# Nanobody variants against the MG323 homolog RCK domain

The target was the RCK N-terminal domain of the uncharacterized protein MG323 homolog from Mycoplasma pneumoniae.

Target sequence: RADFCIIGLGRFGMQVAHSLKENNFTLVLIDNDQHKTNTAAQEFDHVVCCDGSNLTALAELQLEEFSAVIVGVTNIEASIMICANLRELGQKNIIARAKNEVHNRVLRTMGIREALI

Starting nanobody, numbered sequentially along its chain: EVQLVESGGGVVQPGGSLRLSCAASGSMSSFGSLYWYRQAAGIERELIATINSKLRPVYVDSVKGRFTISRDNSENTMYLQMNSLRAEDTGLYYCAARPRGWPDLDPYWGQGTLVTVSS

Predicted starting complex, target first:
């Protein structure tokens, strides 16, 4: 059973993935970009290509079962939609990168913690 | 070792209702997500509804408002209540279950139960 899920495999998401792997946590990595998921699959055992803004696609991935889900996408609209989908699925431990203060305020209103490290 | 058996399929007129059941031979609480798929003639199997371990359902647009998925872990059974059935709902209906916490593993599949909607 994997410990954490990371959605968004840009610079931030990959930094978090490497840090968690170094601490012996088991991870599932998700991005909608096949080039990013192909690259990540060279280092990580569990990588899925999926559009996080598509609720039906996320519903197949059991995201509510993880100890936490980290949302590292750079697009603000996608970030908010992914977080809303995770909440609808019953994931209560969502940590998201905020791109700016307005984005952070929206996330806090949704009950989503900002990623600090 | 896990077996899934669907039942409740049959022939029904348009506008009618059916309730499908999916019984698991093992503990259903060991699964995270449970699924209903259907396959019409000449079409690939499609997801129509899912329900997770938190009892949160998700439906595809074509069945929203007409179908209701539910699960009863104590009876090791999942259900699909199908109302307002249409001819395009005709097909072979499969239940599927995925082990908890590994979204990239293949699900367990049932054998299917046939639903025919015809006047």
């Amino acid at each position: 059973r994997a410990d954490f899920c990371i959605i968004g495999l840009g610079r931030f998401g990959m930094q978090v993935a490497h840090s968690l792997k170094e601490n012996n946590f088991t991870l599932v990595l998700i991005d909608n970009d096949q080039h990013k998921t192909n690259t990540a699959a060279q280092e990580f055992d569990h990588v899925v290509c999926c559009d996080g803004s598509n609720l039906t696609a996320l519903a197949e991935l059991q995201l509510e079962e993880f100890s936490a889900v980290i949302v590292g996408v750079t697009n603000i609209e996608a970030s908010i939609m992914i977080c809303a989908n995770l909440r609808e699925l019953g994931q209560k431990n969502i940590i998201a990168r905020a791109k700016n203060e307005v984005h952070n305020r929206v996330l806090r209103t949704m009950g989503i913690r900002e990623a600090l490290i | 070792e896990v077996q899934l058996v669907e039942s409740g399929g049959g022939v029904v007129q348009p506008g009618g209702s059916l309730r499908l059941s999916c019984a698991a031979s093992g503990s259903m609480s060991s699964f995270g997500s449970l699924y209903w798929y259907r396959q019409a003639a000449g079409i690939e199997r499609e997801l129509i509804a899912t329900i997770n371990s938190k009892l949160r359902p998700v439906y595809v647009d074509s069945v929203k408002g007409r179908f209701t998925i539910s699960r009863d872990n104590s009876e090791n059974t999942m259900y699909l209540q199908m109302n307002s059935l249409r001819a395009e709902d005709t097909g072979l209906y499969y239940c599927a279950a995925r082990p908890r916490g590994w979204p990239d593993l293949d699900p367990y599949w049932g054998q299917g139960t046939l639903v025919t909607v015809s006047s």

All structures and binding effects reported here, however plausible, were computed rather than measured.

## Side-chain and backbone contacts of the CDR loops

All told, the Y59K variant was predicted to bind the target more weakly than the starting design, which remained the current lead. In the binder's CDR2, Y59 had only grazed target T56, and the lysine found no lasting partner. Binder V58 lost its contact with target T56 while binder L47 gained one, but these and other small shifts did not clearly explain the decline.

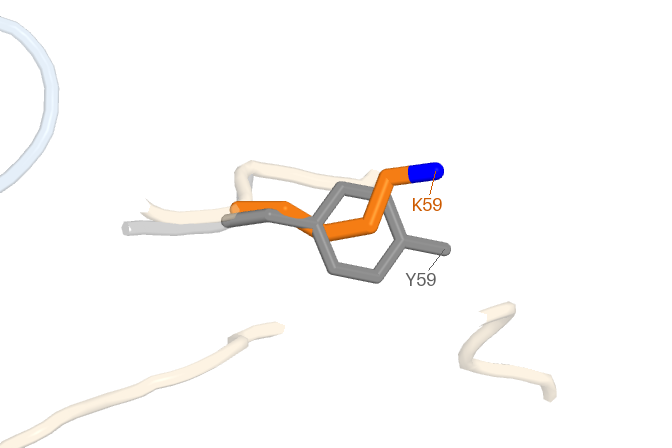
Close-up of Y59K, with the old side chain in gray and the new in orange; target residues, blue in other close-ups, are too distant to be drawn. Throughout, dashed lines are the polar contacts of just the one model drawn; the text follows the consensus of the predictions, so the two can differ.

In simulations of the complex, the P99Q variant bound about as favorably as the current lead and was not kept. This CDR3 residue hydrogen-bonded to target Q62 through its backbone, and glutamine did the same. The side chain probably mattered little because the main chain made the contact.

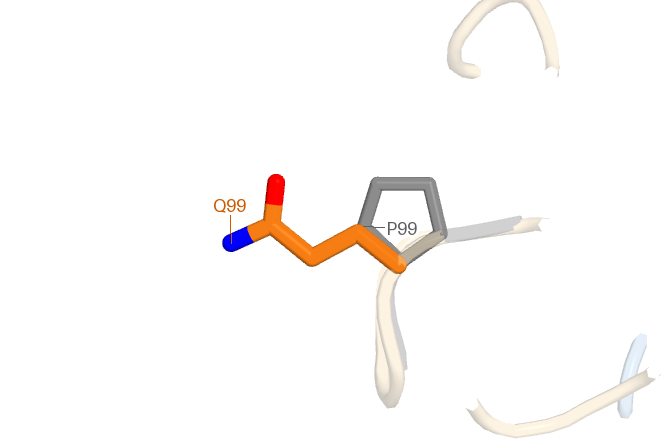
Close-up of P99Q, with no target residue near enough to be drawn.

When the binder underwent R56S, its complex with the target was predicted to form less readily, so arginine stayed. In CDR2, R56 had hydrogen-bonded to the backbone of target R87 and E88 and rested against target L89. Serine kept only the L89 contact, presumably being too short to reach the backbone groups at the end of that helix.

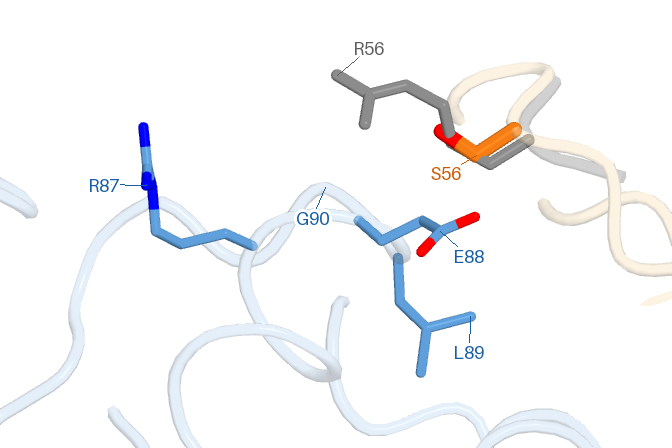
Close-up of R56S beside target R87, E88, L89 and G90.

Carrying L55E, the binder was expected to engage the target much as before, and the mutation was set aside. Neither leucine nor glutamate made a persistent contact from this CDR2 position, which may explain why the added charge was tolerated. Elsewhere, binder Y35 and D104 lost hydrogen bonds while binder R56 and W102 gained packing.

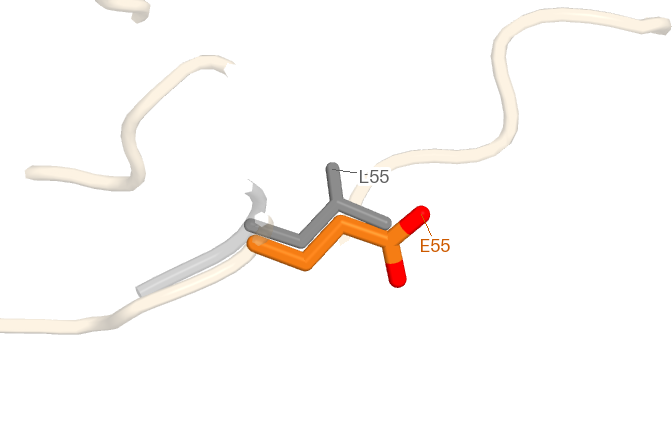
Close-up of binder mutation L55E, with no target residue within drawing range.

Overall, the F31L/K54L variant bound about the same in the model, leaving the current lead unchanged. Position 31 in CDR1 had no stable contact with either side chain. In CDR2, K54 had lain against target E64, and leucine kept that contact while also reaching target G90. The lysine had formed no salt bridge, so its charge was apparently dispensable.

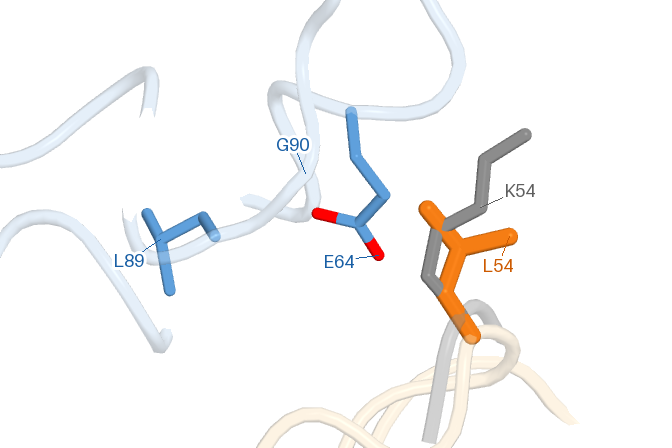
Close-up of K54L beside target E64, L89 and G90.

## The H46 strand and the acidic E64–E65 patch

In the modelled complex, the D104Y variant bound more favorably than the current lead and replaced it. In CDR3, D104 had touched target H46 and hydrogen-bonded to it. Tyrosine packed against target H46 and V48 and bonded instead to the backbone of target V47, while binder W102 lost contact with target R1. The gain plausibly came from an aromatic ring that covered more of this strand region and still offered a polar tip.

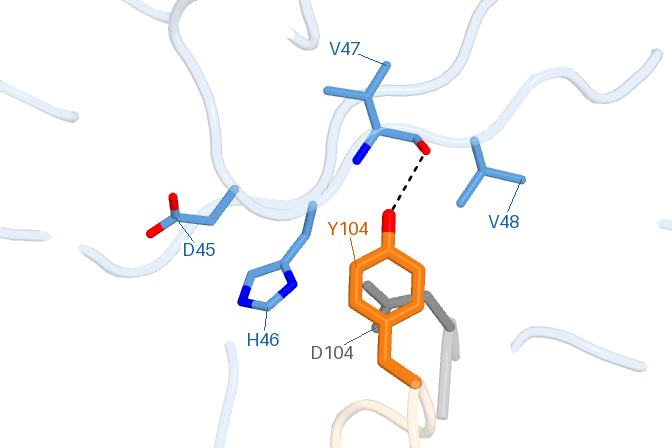
Close-up of D104Y beside target D45, H46, V47 and V48.

When K54L was added to the D104Y lead, the complex was predicted to form about as readily, and lysine was retained. Leucine again preserved the contact with target E64 and added target G90. New hydrogen bonds from binder G101 and Y104 to the target backbone brought no clear advantage either.

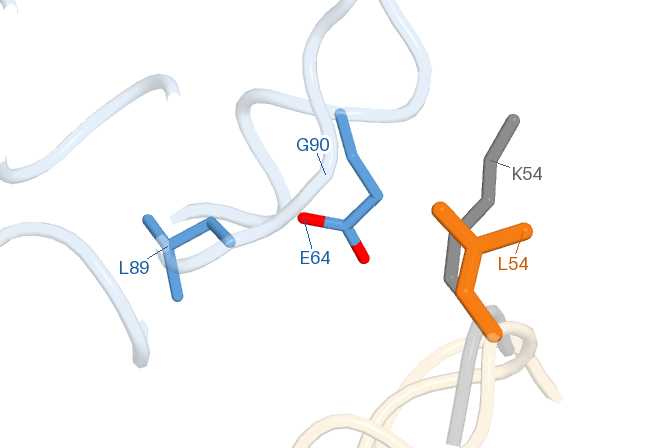
Close-up of K54L with target E64, L89 and G90.

With S53Y in place, the binder was computed to engage the target much as before, and the mutation was not adopted. In CDR2, S53 had hydrogen-bonded to target E65, whereas tyrosine merely brushed target E64 and E65. New hydrogen bonds, from binder S33 to target Q62 and from binder G101 to target A2 and E65, may have offset the loss.

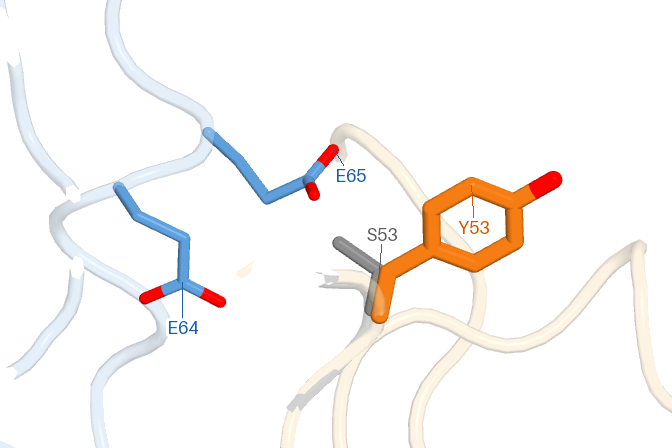
Close-up of S53Y beside target E64 and E65.

On balance, the S53R variant was predicted to bind no differently, so serine stayed. Arginine replaced the hydrogen bond to target E65 with a salt bridge, but binder R100 lost its own salt bridge to that glutamate. The charge pairing seemed to have passed from one arginine to the other without net benefit.

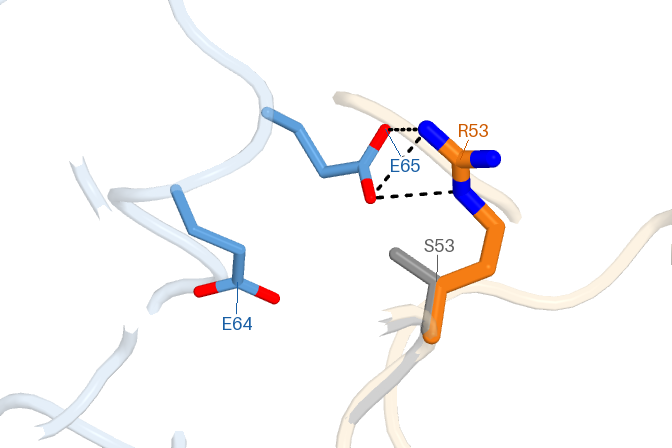
Close-up of S53R beside target E64 and E65.

In simulations, the G101H/P103Y variant bound about as favorably as the current lead and was not carried forward. In CDR3, G101 had lightly touched target R1, Q62 and E65, and histidine held no regular contact. Binder P103 had skimmed target L61 and Q62, whereas tyrosine lay against target T26 and H46. Binder Y104 meanwhile lost its packing against H46, suggesting that the neighboring tyrosines competed for the same surface.

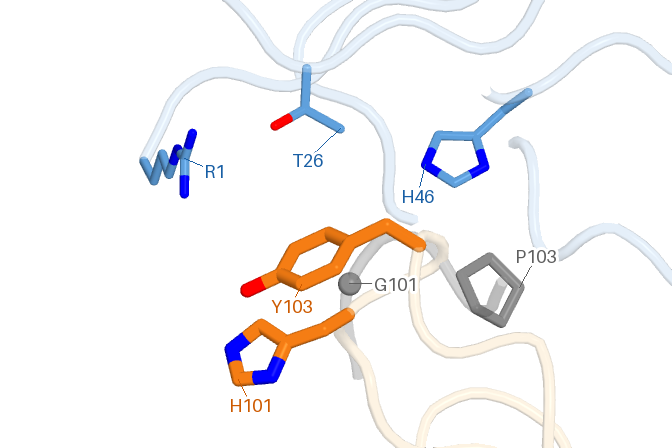
Close-up of G101H/P103Y, with the old binder laid onto the new pose, beside target R1, T26 and H46.

## The helix around A59 and E60

When the binder underwent T50M, the complex was predicted to form more readily, and T50M/D104Y became the current lead. In CDR2, T50 had scarcely reached target A59, whereas methionine packed against it. A longer, flexible, nonpolar side chain probably filled the space over this small helix residue better. Nearby, binder Y35 moved its hydrogen bond from the backbone of target E60 to that of A59, and binder L47 lost contact with E60.

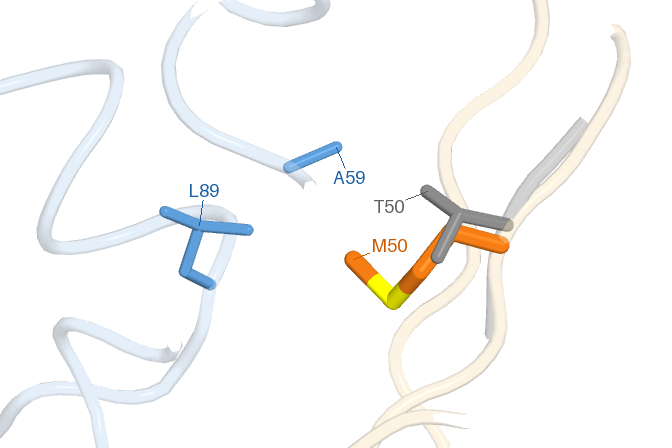
Close-up of T50M beside target A59 and L89.

Bearing M50T/P99D, the binder was expected to engage the target less readily, and the current lead stood. The restored threonine again made only marginal contact with target A59, and binder Y35 returned to the backbone of target E60. Binder D99 kept the backbone hydrogen bond that proline had made to target Q62. Given the preceding variant, losing methionine could account for the decline, although the aspartate's own effect was not isolated.

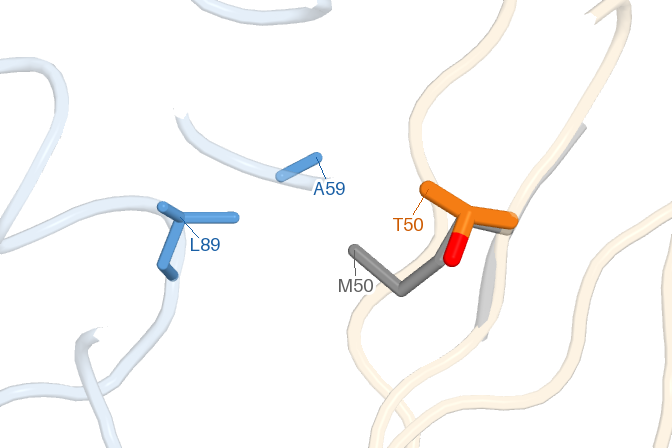
Close-up of M50T beside target A59 and L89.

## The CDR2 and CDR3 edges of the interface

All told, K54L on the T50M/D104Y lead left predicted binding about the same and was not kept. Leucine once more touched target E64 and G90, where lysine had touched only E64. Binder Y104 gained contact with target V28, but binder R56 released target G90, and binder W102 released target T26 and H46.

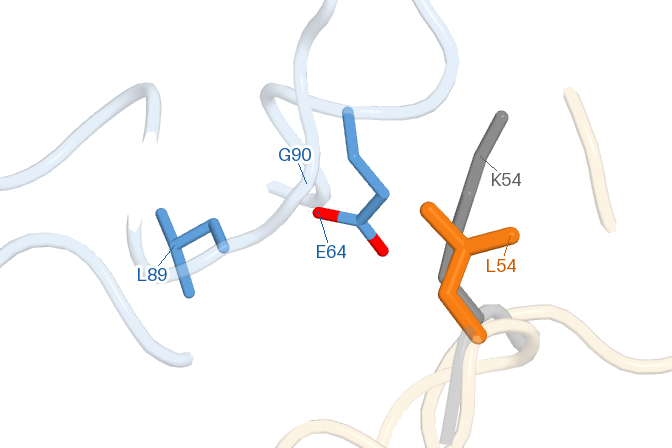
Close-up of K54L next to target E64, L89 and G90.

In the modelled complex, the P57T/W102R variant bound slightly more favorably than the current lead, and both mutations were kept. In CDR2, P57 had grazed target E88, and threonine made no lasting contact. In CDR3, W102 had packed against target T26 and H46, whereas arginine only brushed target R1 and Q62. These contacts did not explain the small gain, and neither mutation could be credited alone.

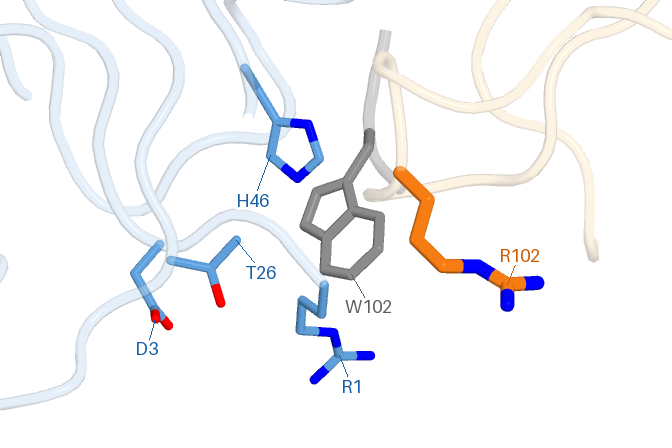
Close-up of W102R beside target R1, D3, T26 and H46.

## The complete interface

The best design overall was T50M/P57T/W102R/D104Y. It was predicted to bind far better than the starting nanobody, and its interface was modelled with confidence.

Final sequence: EVQLVESGGGVVQPGGSLRLSCAASGSMSSFGSLYWYRQAAGIERELIAMINSKLRTVYVDSVKGRFTISRDNSENTMYLQMNSLRAEDTGLYYCAARPRGRPYLDPYWGQGTLVTVSS

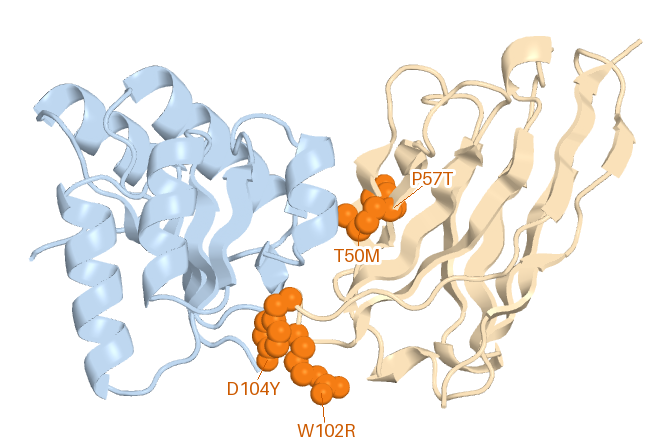
The whole final complex, with the target in pale blue, the binder in pale orange and the side chains of T50M/P57T/W102R/D104Y as orange spheres.

The predictions favored a binder that met the target's A59–E65 stretch with hydrogen-bonding groups beside a nonpolar patch. Binder Y35, Y37 and R98 bonded to target E60, the backbones of binder S33 and P99 to target Q62, and binder N52 and S53 to target E64 and E65, respectively. Binder M50 and V58 covered target A59, with methionine preferred over threonine at position 50. Of these binder positions, only 50, 53 and 99 were varied.

On either side of that core, the predictions favored a long hydrogen-bond donor, arginine, at binder position 56 to reach the backbone of target R87 and E88, and tyrosine over aspartate at binder position 104. That tyrosine still lay against target H46 in the final complex, although its other contacts had shifted to target R1.

The changes to avoid were shortening binder R56 to serine, replacing binder Y59 with lysine and giving up binder M50. The single mutations tried at binder positions 53, 54, 55 and 99 offered no predicted gain, and new side chains seemed to add little when they merely took over a contact that another binder residue already made.